Designing a minibinder against a lipoyl-binding domain-containing protein

Our target is a lipoyl-binding domain-containing protein from Bacteroidota.

Target sequence: MKYDILVTEQGEYKTTFSRKYLIRKNYAPLNIKNVISAIPGTIIKLNIALKDEVAEGDVLLELDAMKMHNKILAPMSGIIKSIHVTEGVRVPKNFLMVEFE

Starting binder, the first parent: GEKRKVEEFLKRPVPDFSPKKIRKLVKAVLDALPEAKNSGKPTAILFPLPPDGDIIIIIIEPIPKQ

The two are predicted to dock like this:
Amino acid sequence: MKYDILVTEQGEYKTTFSRKYLIRKNYAPLNIKNVISAIPGTIIKLNIALKDEVAEGDVLLELDAMKMHNKILAPMSGIIKSIHVTEGVRVPKNFLMVEFE
Amino acid sequence: GEKRKVEEFLKRPVPDFSPKKIRKLVKAVLDALPEAKNSGKPTAILFPLPPDGDIIIIIIEPIPKQ
């Protein structure tokens, strides 16, 4: 849990960076076309619509969870096939929110 | 500028990311700074990394001025 201080003209920020790694052996492939909620929360903003073309790293949606504003980035470039959430809806953990074609 | 400072912060832990991937993270962090400051709440940026199932988590917490 090491952090850095980012100093800007408008303020100071405590920043942390972590990578959660799963060691897998004989594991079924992850379905990269499925965007699943990592934690329960409330959808604040959808930045996508059906059939949108998005790039890897674009913000797909934002949710309020654990007293934080969470921005979910696209894991891949592609076209949005399905959206299973709407703004204002609360989702549980492990909920399928977005599918890529 | 703030972009340069954010780039330096991000390149340290992920020096092997492509320039395109770094630029996307930089943009997400830069957009989060004013949002976190104005709300007083931390902002988390979650970047899933297929196919391995890893996830990058960046947390930006504003420090109140004294």

Every structure and binding change here is computed by a model, and none is measured.

Design 1. p.Lys24Glu+p.Pro42Leu+p.Pro48Asn is likely a large setback. In the binder's second helix, Lys24 forms a salt bridge with target Asp58, whereas glutamate puts a negative charge beside target Glu56. Binder Leu42 keeps the proline's contacts, but Asn48 mostly gives up the packing against target Pro75. Repulsion and lost packing may both contribute.

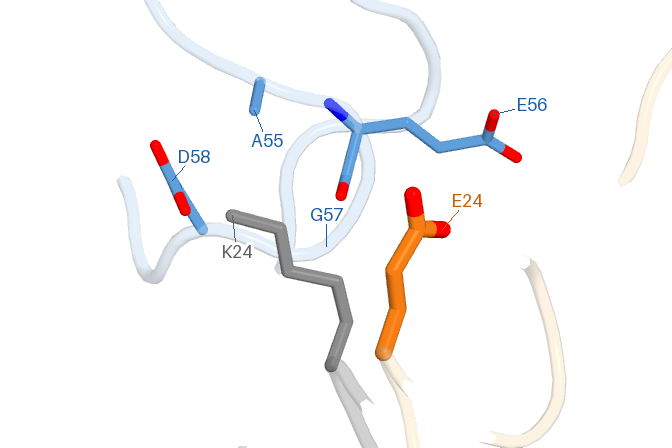
Binder edit p.Lys24Glu near target Glu56, Gly57 and Asp58, with the old side chain gray, the new one orange and target residues blue. Only one of the repeated predictions is pictured each time, with dashes for its possible hydrogen bonds; only those that persist from model to model count as bonds in the text.

Design 2. So, the p.Glu2Phe+p.Val14Ile+p.Lys41Glu variant versus the parent: the variant is predicted to bind more weakly. Binder positions 2 and 14 still rest against target Thr8 and Phe17, respectively. The clearest change is in the loop before the binder's first strand, where Glu41 loses the lysine's salt bridge to target Asp64 and its packing on Met68. That charge reversal is our main suspect, though it is not tested alone.

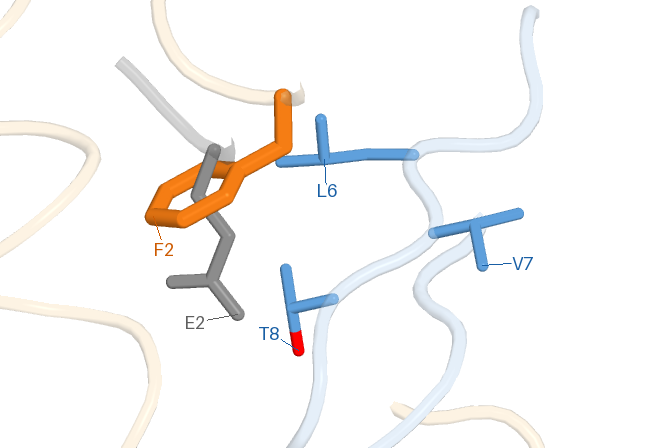
Binder edit p.Glu2Phe near target Leu6, Val7 and Thr8, with the old binder laid onto the new pose.

Design 3. What happens to predicted binding with p.Glu61Pro is that it drops sharply. Glu61, in the binder's second strand, pairs backbone to backbone with target Lys14, and proline makes no lasting contact. Proline has no amide hydrogen to donate and fits poorly within a strand, which probably disrupts the pairing.

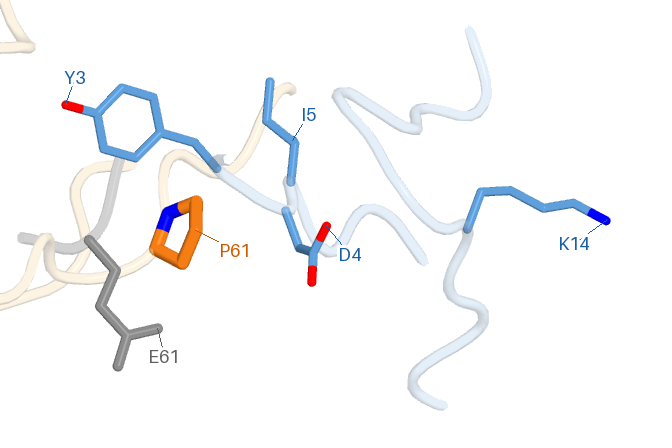
Binder edit p.Glu61Pro with target Tyr3, Asp4, Ile5 and Lys14.

Design 4. p.Leu33Phe on the target: probable severe impairment. Leu33, in the binder's second helix, nestles against target Leu6 and Tyr13, and its backbone hydrogen-bonds to that tyrosine. With phenylalanine, the model cannot place the binder reliably, so we have no new contacts to read. The rigid ring may simply not fit.

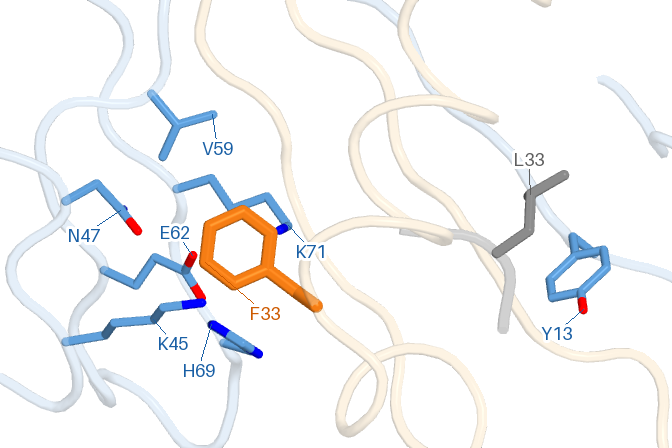
Binder edit p.Leu33Phe with target Tyr13, Val59, Glu62, His69 and Lys71, the variant laid onto the parent's pose.

Design 5. In comparison to the parent, the binder carrying p.Glu2His+p.Phe9Glu+p.Lys21Asp shows a large loss of predicted affinity. Binder His2 stays on target Thr8 and also reaches Leu6. In the first helix, Phe9 lies against target Asp4 and Thr15; glutamate hydrogen-bonds to the threonine but brings like charge to the aspartate. Binder Asp21 likewise replaces a salt bridge to target Glu56 with repulsion. Acid facing acid is a plausible cause.

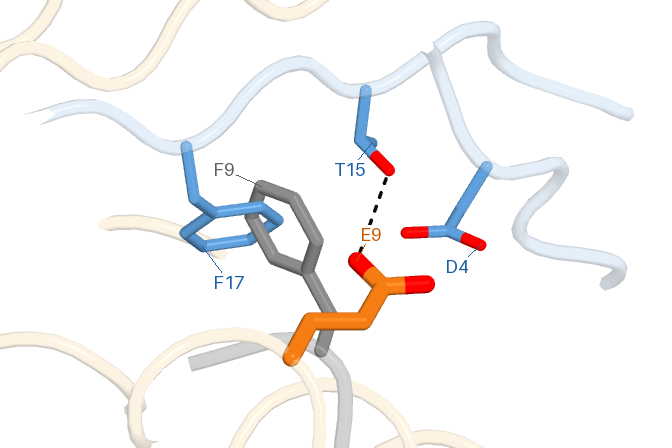
Binder edit p.Phe9Glu near target Asp4, Thr15 and Phe17, with the old binder laid onto the new pose.

Design 6. By the model's reckoning, the p.Leu46Phe variant is a weaker binder than the parent. Leu46, in the binder's first strand, pairs with the backbone of target Lys71 and Leu73 and packs against Ile72. Phenylalanine keeps all that and also reaches target Ala38, Ile39 and Asn70. The contacts do not explain the loss, although crowding is possible.

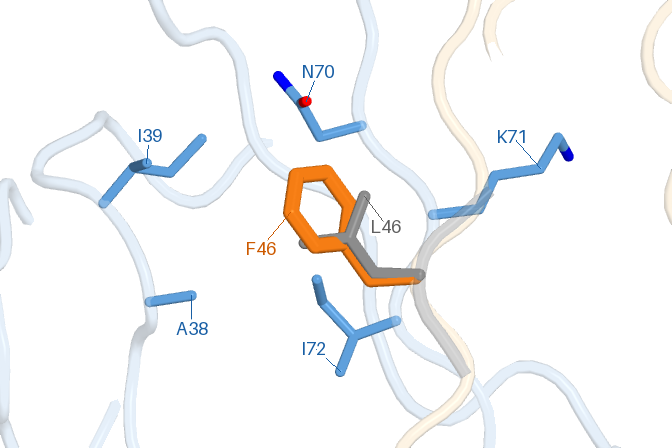
Binder edit p.Leu46Phe among target Ala38, Ile39, Asn70, Lys71 and Ile72.

Design 7. p.Leu33Val+p.Pro48Ala is likely a major setback. Again, no trustworthy complex emerges. Valine is shorter than the leucine that reaches target Leu6 and Tyr13, and is less comfortable in a helix. Alanine removes the binder's proline ring from beside target Pro75. Either edit could be responsible.

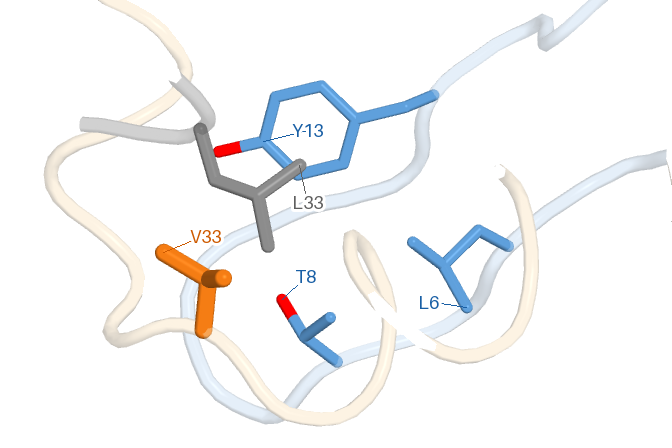
Binder edit p.Leu33Val near target Leu6, Thr8 and Tyr13, the variant laid onto the parent's pose.

Design 8. So, the p.Ala44Glu+p.Ile58Gln variant versus the parent: the variant is expected to bind far more weakly. In the binder's first strand, Glu44 keeps the backbone pairing with target His69 and Lys71 and adds a hydrogen bond to Asn70. In the second, Gln58 bonds to the backbone of target Thr16 but abandons the isoleucine's packing on Phe17. Losing that nonpolar cover may be costly, as may introducing a charge at 44.

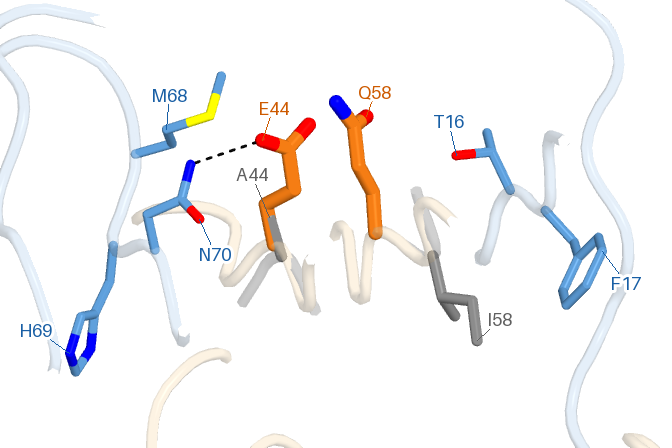
Binder edits p.Ala44Glu and p.Ile58Gln with target Thr16, Phe17, Met68, His69 and Asn70.

Design 9. What happens to predicted binding with p.Gly53Asn+p.Asp54Ser+p.Pro62Tyr is that it goes up. All three sit in the binder's second strand. Gly53 only grazes the target, whereas asparagine pairs with the backbone of target Leu22, adds a further hydrogen bond to it and leans on Arg24. Binder Ser54 gives up a salt bridge to target Arg19 but stays on Tyr21, and binder Tyr62 meets target Tyr13 as the proline does. Longer strand pairing may explain the gain, though no edit is isolated. This design becomes the parent.

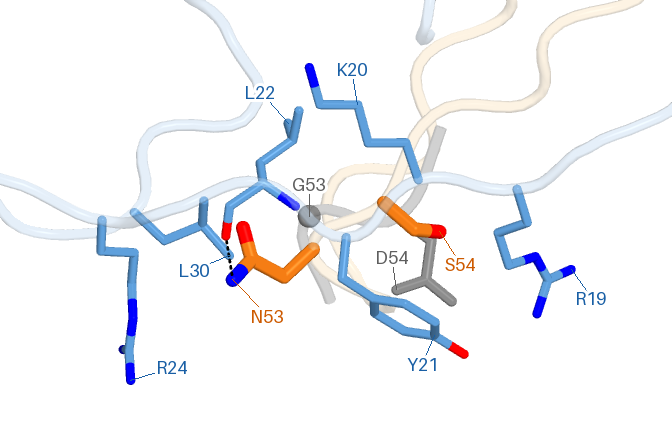
Binder edits p.Asp54Ser and p.Gly53Asn beside target Arg19, Lys20, Tyr21, Leu22 and Arg24.

Design 10. p.Ile59Thr on the target: probable wash. Threonine preserves this binder strand position's backbone pairing with target Thr16 and its contact with Met68, and adds another hydrogen bond to Thr16. Both side chains are beta-branched and suit a strand, which may make them interchangeable here. We keep the parent.

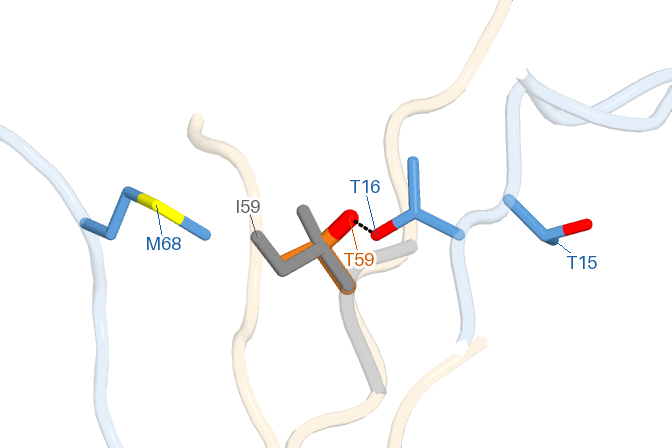
Binder edit p.Ile59Thr with target Thr15, Thr16 and Met68.

Design 11. In comparison to the parent, the binder carrying p.Lys21Glu+p.Leu33Phe shows a steep fall in computed affinity. Binder Glu21 loses the salt bridge to target Glu56. Phe33 leaves target Leu6 and Tyr13 for Val59 and Lys71, and the binder's N-terminal contacts move too, suggesting a different pose. Since p.Leu33Phe is already damaging alone in design 4, we learn little about position 21.

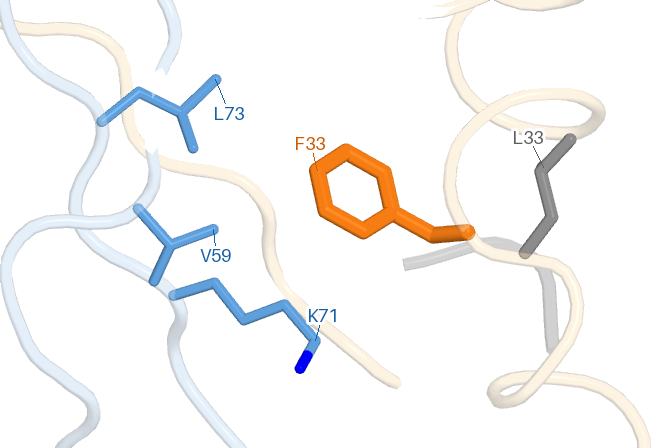
Binder edit p.Leu33Phe near target Val59, Lys71 and Leu73, with the old binder laid onto the new pose.

Design 12. By the model's reckoning, the p.Lys5Arg+p.Lys41Arg variant is about as good a binder as the parent. Binder Arg5 keeps the hydrogen bond to the backbone of target Val7. Binder Arg41 keeps the salt bridge to target Asp64, though not the packing on Met68. Positive charge seems to be what counts at 41. Neither edit is carried forward.

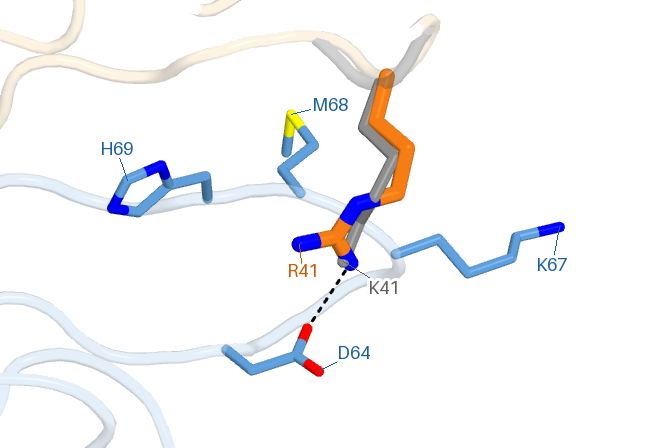
Binder edit p.Lys41Arg near target Asp64, Lys67, Met68 and His69.

Design 13. p.Ile57Thr is likely a wash. In the parent, this second-strand residue engages target Ser18 through its backbone, and threonine does the same. Another strand-friendly side chain apparently serves equally well, so the parent stands.

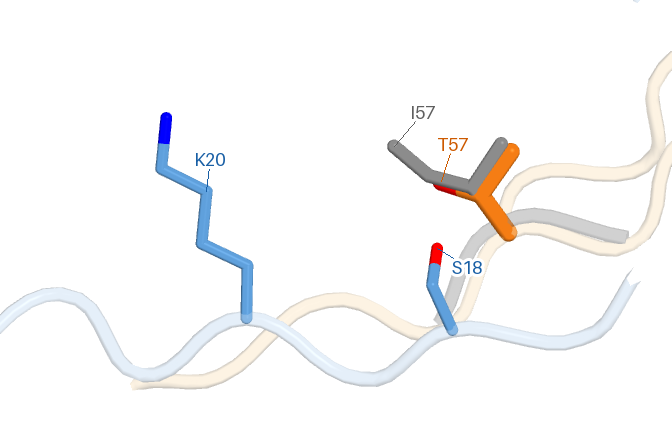
Binder edit p.Ile57Thr beside target Ser18 and Lys20.

Design 14. So, the p.Phe17Lys+p.Lys41Ala variant versus the parent: the model expects the variant to bind more weakly. The binder's own position 17, in a loop, has no stable target contact before or after. Binder Ala41 loses both target Asp64 and Met68. Alongside designs 2 and 12, this points to the salt bridge, although the edit at 17 could affect the binder's fold.

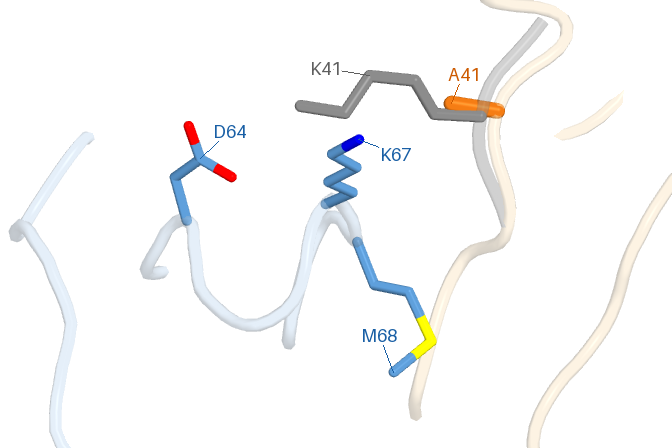
Binder edit p.Lys41Ala near target Asp64, Lys67 and Met68.

Design 15. What happens to predicted binding with p.Leu33Met+p.Ala44Gln+p.Ile59Thr is that it stays roughly put. Binder Met33 lets go of target Leu6 but holds Tyr13, perhaps because a flexible chain adapts where a ring cannot. Binder Gln44 keeps its strand pairing, touches target Met68 and hydrogen-bonds to Asn70, so length alone at 44 is unlikely to explain design 8. Binder Thr59 still pairs with target Thr16. The parent is unchanged.

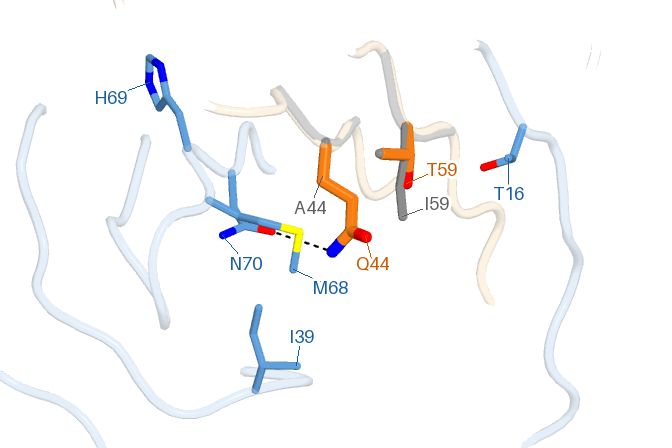
Binder edits p.Ala44Gln and p.Ile59Thr with target Thr16, Ile39, Met68, His69 and Asn70.

Design 16. p.Ile56Ala on the target: probably no real change. Isoleucine, in the binder's second strand, touches target Phe17 and Arg19, and alanine retains only Phe17. The extra bulk seems to contribute little, but removing it brings no predicted gain, and we keep Ile56.

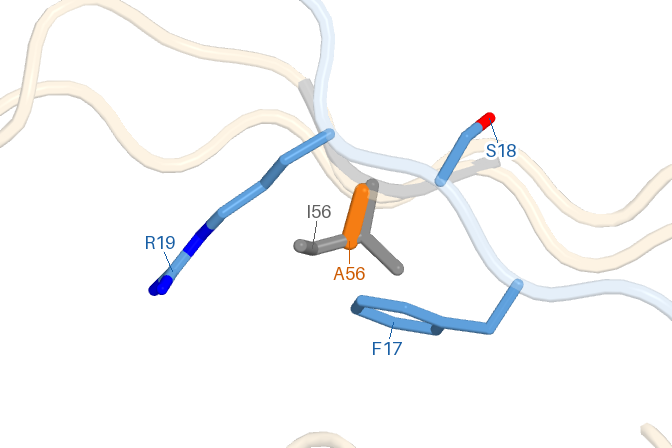
Binder edit p.Ile56Ala beside target Phe17, Ser18 and Arg19.

Design 17. In comparison to the parent, the binder carrying p.Gly1Ser+p.Pro13Gln shows a gain in predicted affinity. Binder position 1 makes no settled contact either way. At the end of the first helix, Gln13 keeps the proline's contact with target Phe17 and adds a hydrogen bond to target Asp4. A neutral amide suits that acidic neighbor and may account for the gain, though the edits come together. Both pass into the new parent.

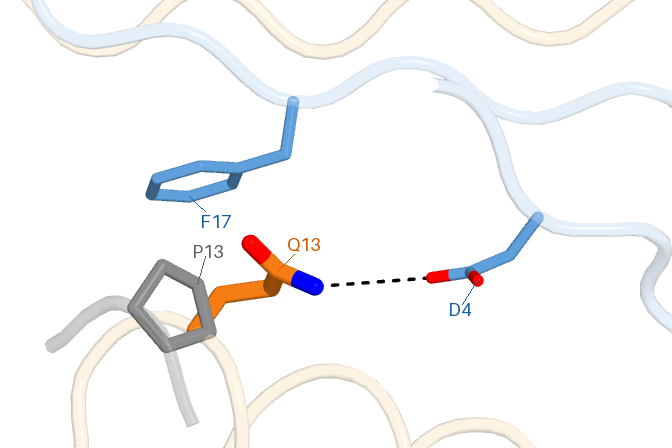
Binder edit p.Pro13Gln with target Asp4 and Phe17.

Design 18. By the model's reckoning, the p.Arg4Met variant is a stronger binder than the parent. Arg4, in the binder's N-terminal loop, has no consistent partner. Methionine packs against target Asp4 and pairs backbone to backbone with Ile5 and Val7. Binder Glu2 leaves target Thr8 to bond with Asp4 and Ile5, and binder Ser1 reaches target Tyr3. The gain probably comes from the whole segment settling along the target's first strand. We keep this edit.

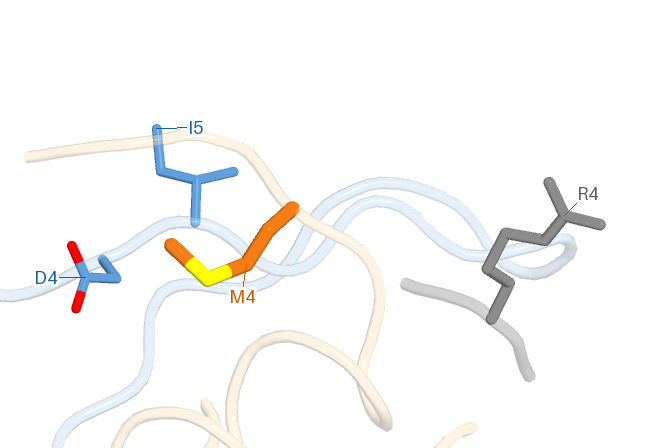
Binder edit p.Arg4Met beside target Asp4 and Ile5, with the old binder laid onto the new pose.

Design 18 is the best overall, carrying p.Gly1Ser+p.Arg4Met+p.Pro13Gln+p.Gly53Asn+p.Asp54Ser+p.Pro62Tyr. It is predicted to bind far better than the starting design, and the model is confident of its interface. The hydrogen bond from binder Gln13 to target Asp4 no longer appears, so that explanation remains tentative.

Final binder: SEKMKVEEFLKRQVPDFSPKKIRKLVKAVLDALPEAKNSGKPTAILFPLPPDNSIIIIIIEYIPKQ

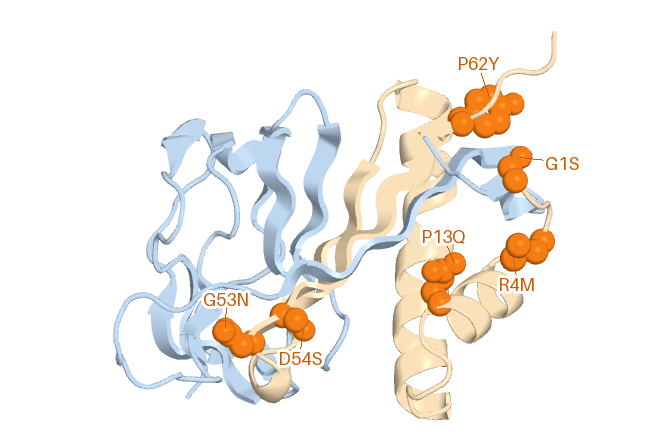
The whole final complex, with the target pale blue, the binder pale orange and side chains that differ from the start as orange spheres.

So what does this target want? The predictions favor, above all, backbone pairing along its strands. Binder positions 42, 44 and 46 pair with target His69, Lys71 and Leu73. The binder's stretch from 53 to 63 runs along the target from Leu22 to Glu12, and its N-terminus joins Ile5 and Val7. The favored design has methionine at 4 and, as a set, Asn53, Ser54 and Tyr62. Threonine is tolerated at 57 or 59, and alanine at 56.

Among side chains, the predictions favor leucine at binder position 33, against target Tyr13, with methionine apparently acceptable, and leucine at 46, against target Ile72. With less certainty, because the edits come in groups, they favor lysine or arginine at 41 for target Asp64, Pro48 against target Pro75, and nonpolar residues at 9 and 58 around target Phe17.

They argue against proline at binder position 61 and phenylalanine at 33 or 46, and more tentatively against acids at 9, 21 and 24, which face target Asp4 and Glu56. Extra contacts alone do not guarantee better predicted binding.